Researcher: The surface this binder covers is mostly helical, with loops at its edges. It belongs to an XRE family transcriptional regulator from Eubacteriales, possibly a single domain of the protein, and the binder is a 69-residue minibinder.

The target sequence is: MNSDYDIESTEHLLQELKKIKLNPKALHAFQEQYTPHHSFQSLSDYLNYYIAEHPNLETRKICIDANITPSYGNQIFNGTKKRPGKYKLIPICIAMGMSLTETNRALRLAEAAELDPRNKQDMALIICINEKVRTTYEVNEFLTAAELPPLE

The starting binder is: SEAGLDPVERQAVEAARRVLREFGREATEEAVREFLEAFRRLVRENPGYSRLSNLYRLIAQYKRALAAQ

Predicted complex (target, then binder):
Amino acid sequence: MNSDYDIESTEHLLQELKKIKLNPKALHAFQEQYTPHHSFQSLSDYLNYYIAEHPNLETRKICIDANITPSYGNQIFNGTKKRPGKYKLIPICIAMGMSLTETNRALRLAEAAELDPRNKQDMALIICINEKVRTTYEVNEFLTAAELPPLE
Amino acid sequence: SEAGLDPVERQAVEAARRVLREFGREATEEAVREFLEAFRRLVRENPGYSRLSNLYRLIAQYKRALAAQ
């Protein structure tokens, strides 16, 4: 099912907030009526949702392709590790076959910076995502060939 | 009946119906009830996951099982 119908998008919320005056009662009234629509509460909820929508994915294979231990991966998928670093999370998203938009959504849920197309390393990672590279091994081959630091 | 279900349990019931339709199966009351009971069991057995994450995990398992038929 397409999530394009999320009426609580960031742009929509920003437009609504422009209407709110510098007044605590007005803020509280808006907060009371605001209900997040189709938003995920955590990175782990989002990742498990993504696997449910792509049932050929399995967490064990994701960990192998991302070159992470099952223990570390389990911490992310069960919500124990809530804020993996940007460059620890990106290989997981790549192993899951996520698009750039989906990867940036995961990064926001982890409270990490999104991929920046003006950053040279991020340029290379965006290319890997767009080319549907799946493994950290392949990503690091490309990064190294481009004289960029490999993902650890 | 959906009376007495919390919001996540309602999502589980709707997910069962949607998945069954996607796989060309009849969404009988028995099949939906079995899915809901499986969800409750998974939550009970896996308290380290949120209830919603457990629902998504069960959906993935269910789709794989249906695809294997």

How do the two meet?

Modeller: Every structure and outcome here comes from computation, and no affinity has been measured. The binder's third helix lies along the target helix that carries D45, N48, Y49, I51, A52 and E53. Binder S50, L52 and S53 gather around target D45, binder Y56 lies against target F40, N48 and Y49, and binder K63 and R64 reach the target loop at P55. The binder's own Y49, in a loop, rests on target N78.

Researcher: What happens in a candidate with R57Q and I59L?

Modeller: Predicted affinity falls sharply. Both positions are in the binder's third helix, where R57 lies against target N48 and I59 against target A52. With the edits, no reliable binding arrangement emerges. Removing a charge and shifting a side chain's branch point could each disturb the fit, and their effects can't be separated. The starting design remains the running best.

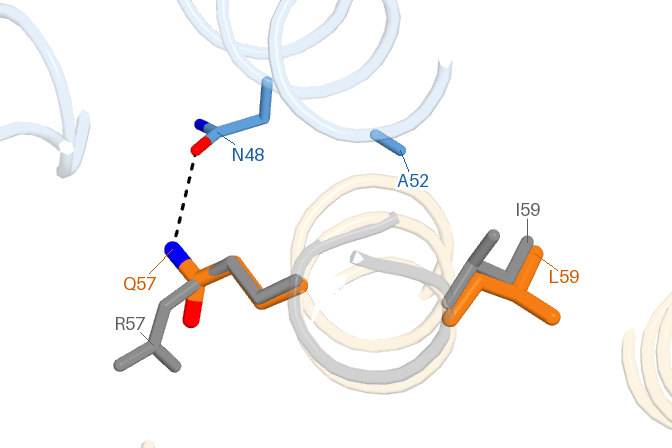
R57Q and I59L beside target N48 and A52, with old side chains gray, new ones orange and target residues blue. In every panel, a dashed line is a polar contact in that particular model; the discussion ignores those that don't recur across predictions.

Researcher: What about E14A with L42F?

Modeller: The predicted effect is positive, and this candidate becomes the running best. The edits sit in the binder's first and second helices, and neither position has a lasting contact with the target before or after. Elsewhere, the backbone of binder S53 gains a hydrogen bond to target D45, while binder R64 stops packing against target P55. Alanine favors helices and phenylalanine adds hydrophobic bulk, so a steadier fold is one possible explanation.

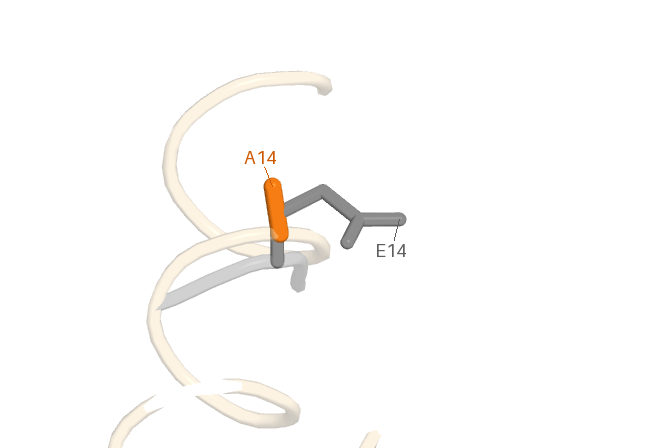
E14A in close-up, with no target residue near enough to draw.

Researcher: On that background, how do L52Q and K63E fare?

Modeller: They are expected to hurt badly and are dropped. Binder L52 rests on target D45, while binder K63 forms a salt bridge with target E53 and a hydrogen bond to the backbone of target A52. The candidate has no dependable placement. Glutamate would put like charges together at E53, a plausible cause, although position 52 also loses its hydrophobic side chain.

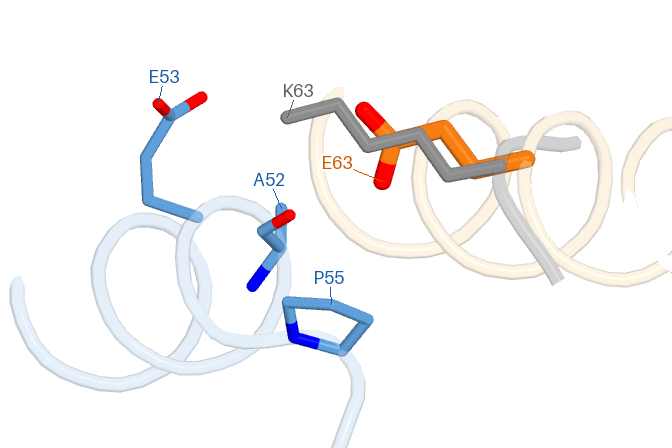
K63E with target A52, E53 and P55.

Researcher: And L58F alone?

Modeller: Predicted affinity falls a long way, so the leucine stays. Binder L58 is in the third helix but makes no consistent target contact, and with phenylalanine the complex becomes uncertain. The contacts don't explain this. Perhaps the ring crowds the binder's own packing and displaces the helix.

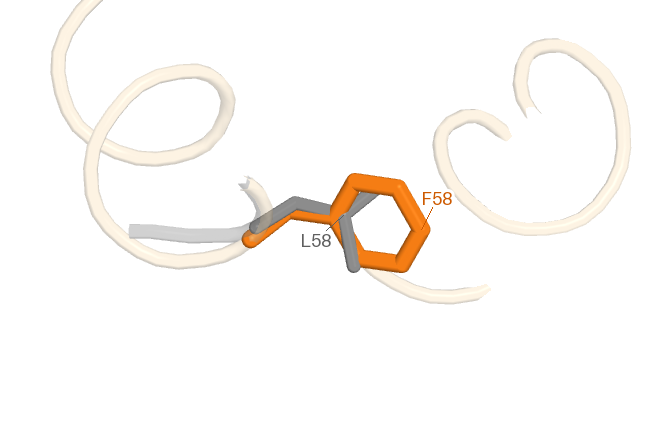
L58F in close-up, with no target residue within drawing range.

Researcher: What does a candidate with S53T and Y56W do?

Modeller: The predicted effect is strongly negative, and neither edit is kept. Threonine at binder position 53 still hydrogen-bonds with target S44 and D45 but loses serine's bond to target N48. Tryptophan at 56 keeps target N48 and Y49, gains A52 and gives up F40. Farther along, binder R57 leaves target N48, and binder R64 loses its hydrogen bonds to the target backbone at P55 and L57. The added bulk may shift the whole helix.

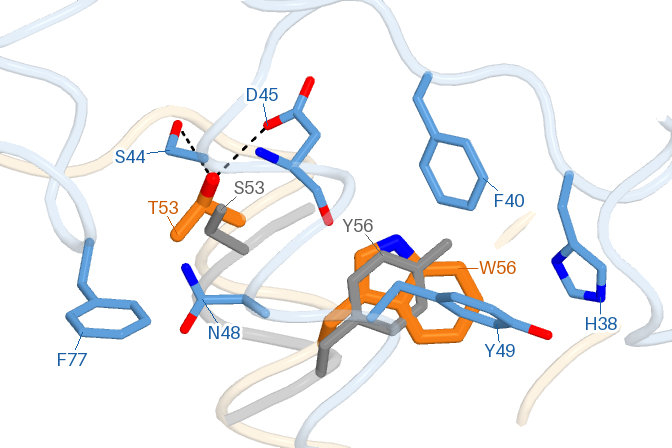
Y56W and S53T among target F40, S44, D45, N48 and Y49.

Researcher: How about G48E with L52I?

Modeller: That pair is expected to hurt considerably and is set aside. Binder G48 is a loop residue that only grazes target N78, and L52 sits against target D45. After the edits, the binder's position cannot be modelled with confidence. Glycine allows turns that glutamate resists, and isoleucine suits helices less well than leucine, so either could distort the approach to the third helix.

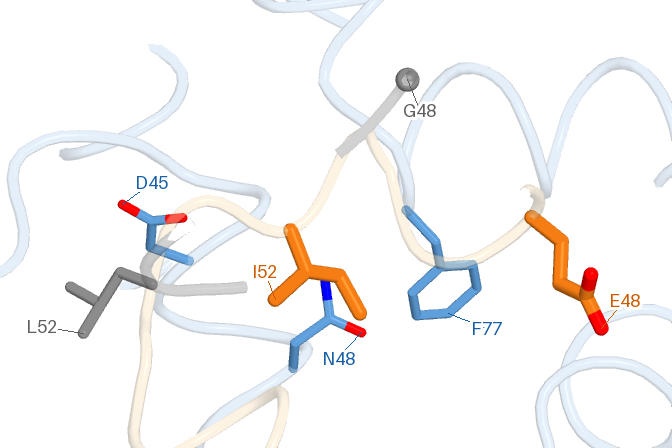
L52I and G48E laid onto the earlier design's pose, near target D45, N48 and F77.

Researcher: What comes of A38G?

Modeller: Predicted affinity is essentially unchanged, and the running best keeps its alanine. This position in the binder's second helix has no regular target contact with either residue. Glycine usually destabilizes helices, but any such cost doesn't show here.

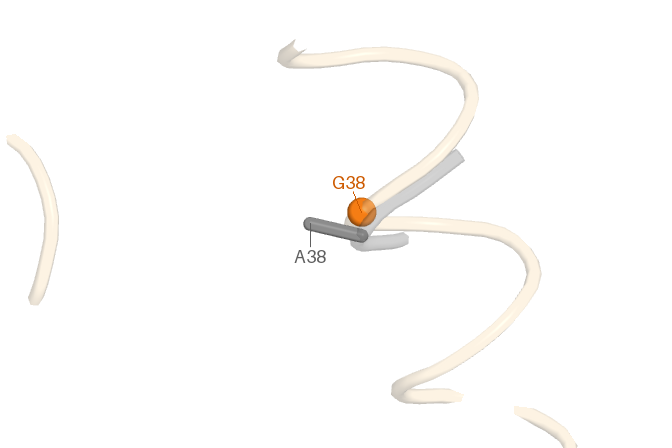
A38G in close-up, with no target residue close enough to show.

Researcher: And A60M?

Modeller: Predicted affinity falls steeply, so it isn't carried forward. Binder A60 sits in the third helix facing target I51, and the starting design also has it against target A52. With methionine, no convincing complex forms. A hydrophobic residue suits those neighbors, but the helices probably approach too closely for a long one.

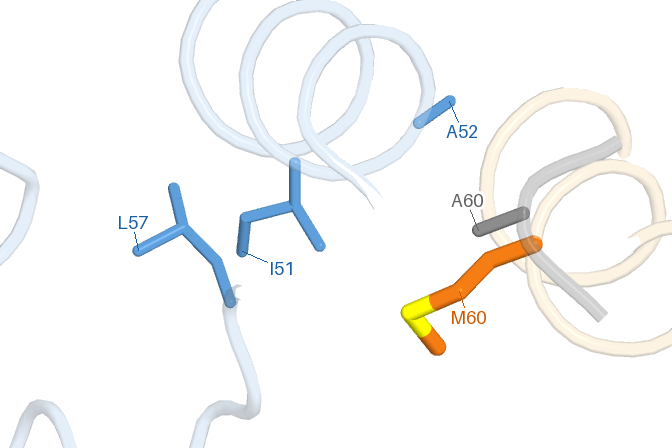
A60M facing target I51, A52 and L57.

Researcher: What does Q11L do?

Modeller: It is expected to help, and it joins E14A and L42F in the running best. Neither glutamine nor leucine at this first-helix position holds a steady contact with the target. However, binder Y56 now also packs against target A52. The benefit seems indirect, perhaps from a hydrophobic side chain improving how the binder's helices sit together.

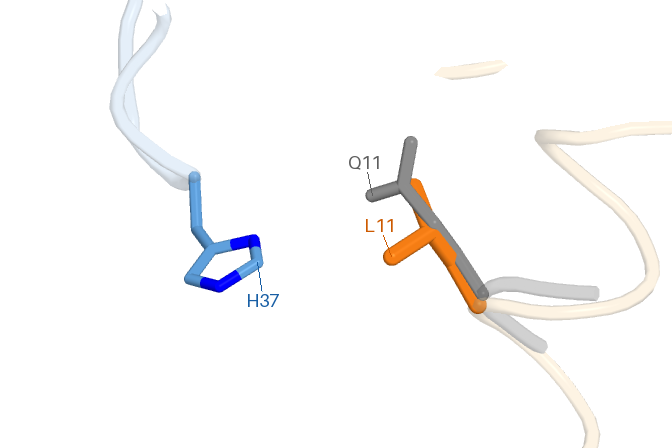
Q11L with target H37.

Researcher: How does K63L compare with that design?

Modeller: The predicted effect is large and negative, so lysine stays. Leucine only brushes target A52, losing both the hydrogen bond to its backbone and the salt bridge with target E53. Binder A60 picks up packing against A52, evidently too little to compensate. This single edit suggests that lysine's charged tip matters, which also fits the candidate containing K63E.

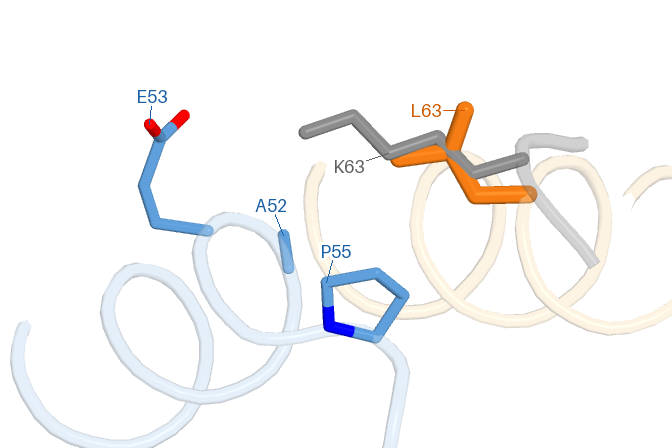
K63L beside target A52, E53 and P55.

Researcher: What about V8L together with N46A?

Modeller: Predicted affinity rises, and both edits enter the running best. Binder position 8 is in the first helix and 46 is in a loop, and neither engages the target consistently in either form. Binder R64 regains its packing against target P55, while binder R57 slips off target N48. Leucine is a better helix former than valine, which might contribute, but neither edit can take the credit alone.

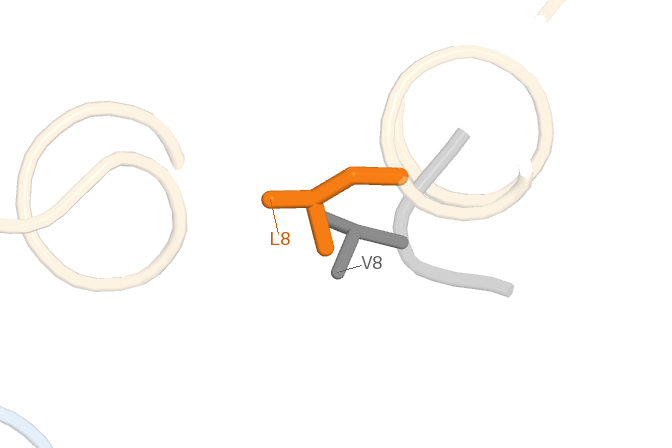
V8L in close-up, with no target residue near enough to include.

Researcher: How does the candidate with L52K and Y56W come out?

Modeller: It is expected to hurt greatly, and the running best stands. Binder L52 lies on target D45, and Y56 nestles among target F40, N48, Y49 and A52. The candidate finds no trustworthy placement. Lysine might seem a natural partner for D45, but no benefit shows in this combination. Tryptophan may be too large here, though both candidates containing it carry another edit.

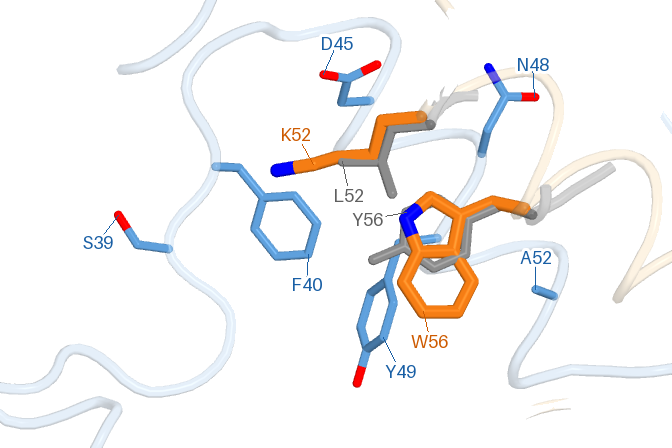
Y56W and L52K with target F40, D45, N48, Y49 and A52.

Researcher: And L52R with R64P?

Modeller: Predicted affinity falls heavily, and both are discarded. Arginine at binder position 52 packs against target D45 as leucine does, without forming a salt bridge. Proline at 64 loses the hydrogen bonds to the target backbone at P55 and L57, along with the packing against P55 and E58. Binder A60 and K63 also lose their packing against target I51 and P55 respectively, while binder Y56 trades target A52 for D45. Proline disrupts helices and cannot donate hydrogen bonds, making it the likelier cause, though it isn't isolated.

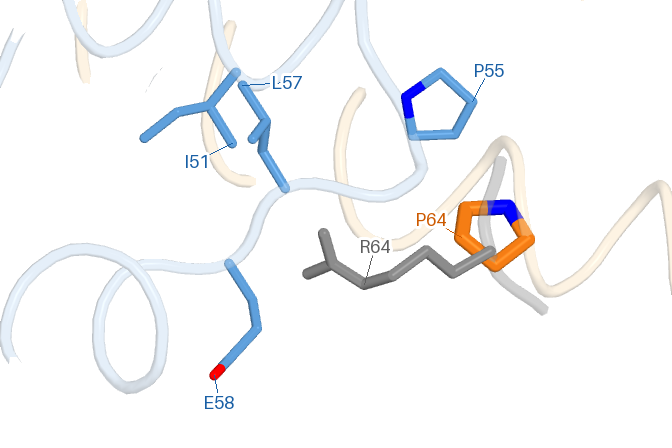
R64P next to target I51, P55, L57 and E58.

Researcher: What happens with Y56I and R64L?

Modeller: The predicted effect is severely negative, so nothing carries over. The edits remove the binder's ring beside target F40 and Y49, and the arginine that bonds to the target's loop backbone. The resulting complex is too uncertain to give contacts. Both replacements are aliphatic, so presumably neither can do the old residue's job.

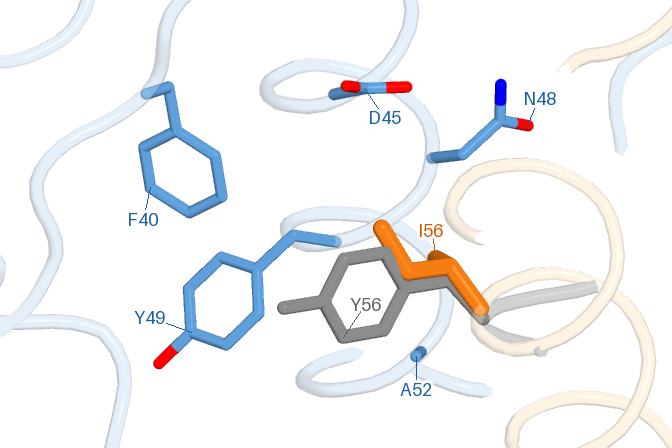
Y56I laid onto the earlier design's pose, among target F40, D45, N48, Y49 and A52.

Researcher: What about Y56I by itself?

Modeller: Even with R64 in place, predicted affinity falls drastically, and tyrosine stays. Again the binder has no well-defined position. Hydrophobicity alone appears insufficient: a short, branched side chain probably cannot span target F40, N48, Y49 and A52 as a flat ring does.

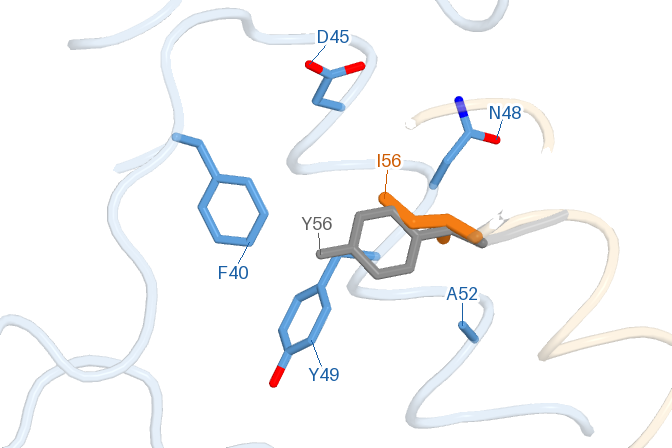
The single edit Y56I on the earlier design's pose, with target F40, D45, N48, Y49 and A52.

Researcher: How do R57Q and A60N fare?

Modeller: They are expected to hurt substantially and are left out. In the running best, binder R57 only skims target N48, while A60 presses against target I51. The candidate yields no credible arrangement. Asparagine is larger and more polar than alanine, so crowding would fit both this result and A60M. However, R57Q also appears in another candidate with a large predicted loss, so it may contribute.

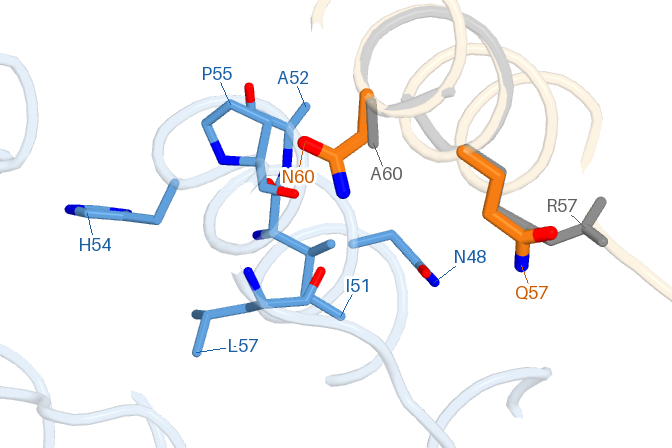
A60N and R57Q laid onto the earlier design's pose, near target N48, I51, A52 and P55.

Researcher: And Y56F?

Modeller: The predicted effect is about neutral, so the running best keeps Y56. Phenylalanine preserves the packing against target F40, N48, Y49 and A52 and also touches target M1 and D45, with no clear gain. The hydroxyl therefore seems dispensable. Taken with the isoleucine and tryptophan candidates, this points to a preference for a single aromatic ring.

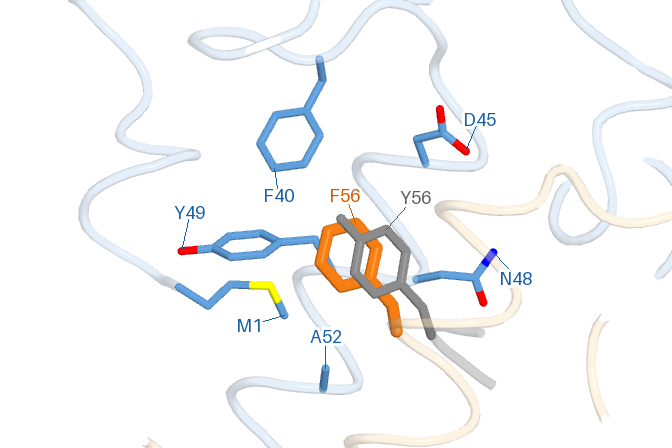
Y56F with target M1, F40, D45, N48, Y49 and A52.

Researcher: Which design is best overall?

Modeller: The one carrying V8L, Q11L, E14A, L42F and N46A. Its predicted affinity is far above that of the start, and its interface is modelled confidently, although none of those edits makes a steady target contact.

Its sequence is: SEAGLDPLERLAVAAARRVLREFGREATEEAVREFLEAFRRFVREAPGYSRLSNLYRLIAQYKRALAAQ

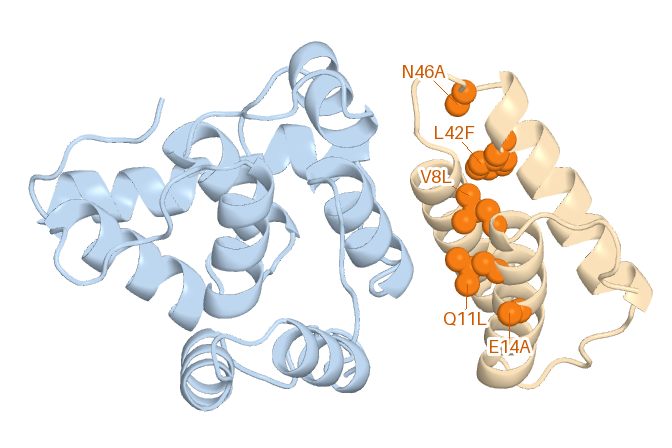
The whole final complex, with the target pale blue, the binder pale orange and side chains that differ from the start as orange spheres.

Researcher: So what does this target want from a binder?

Modeller: The predictions favor keeping the binding face and refining the scaffold behind it. The clearest preferences are tyrosine or phenylalanine at binder position 56 against target F40 and Y49, a small alanine at 60 against target I51, and a positively charged lysine at 63 for target E53.

The best model also uses binder S50 and S53 to hydrogen-bond with target D45, and binder R64 to bond with the target's loop backbone. Binder L52 and I59 pack against target D45 and A52 respectively, while binder Y49 bonds to target N74 and rests on F77 and N78. Support for these is less direct, since none is edited alone.

The predictions argue against isoleucine at binder position 56, phenylalanine at 58, a long side chain at 60 and loss of the charge at 63. More tentatively, they disfavor replacing L52, R57 or R64, or putting tryptophan at 56.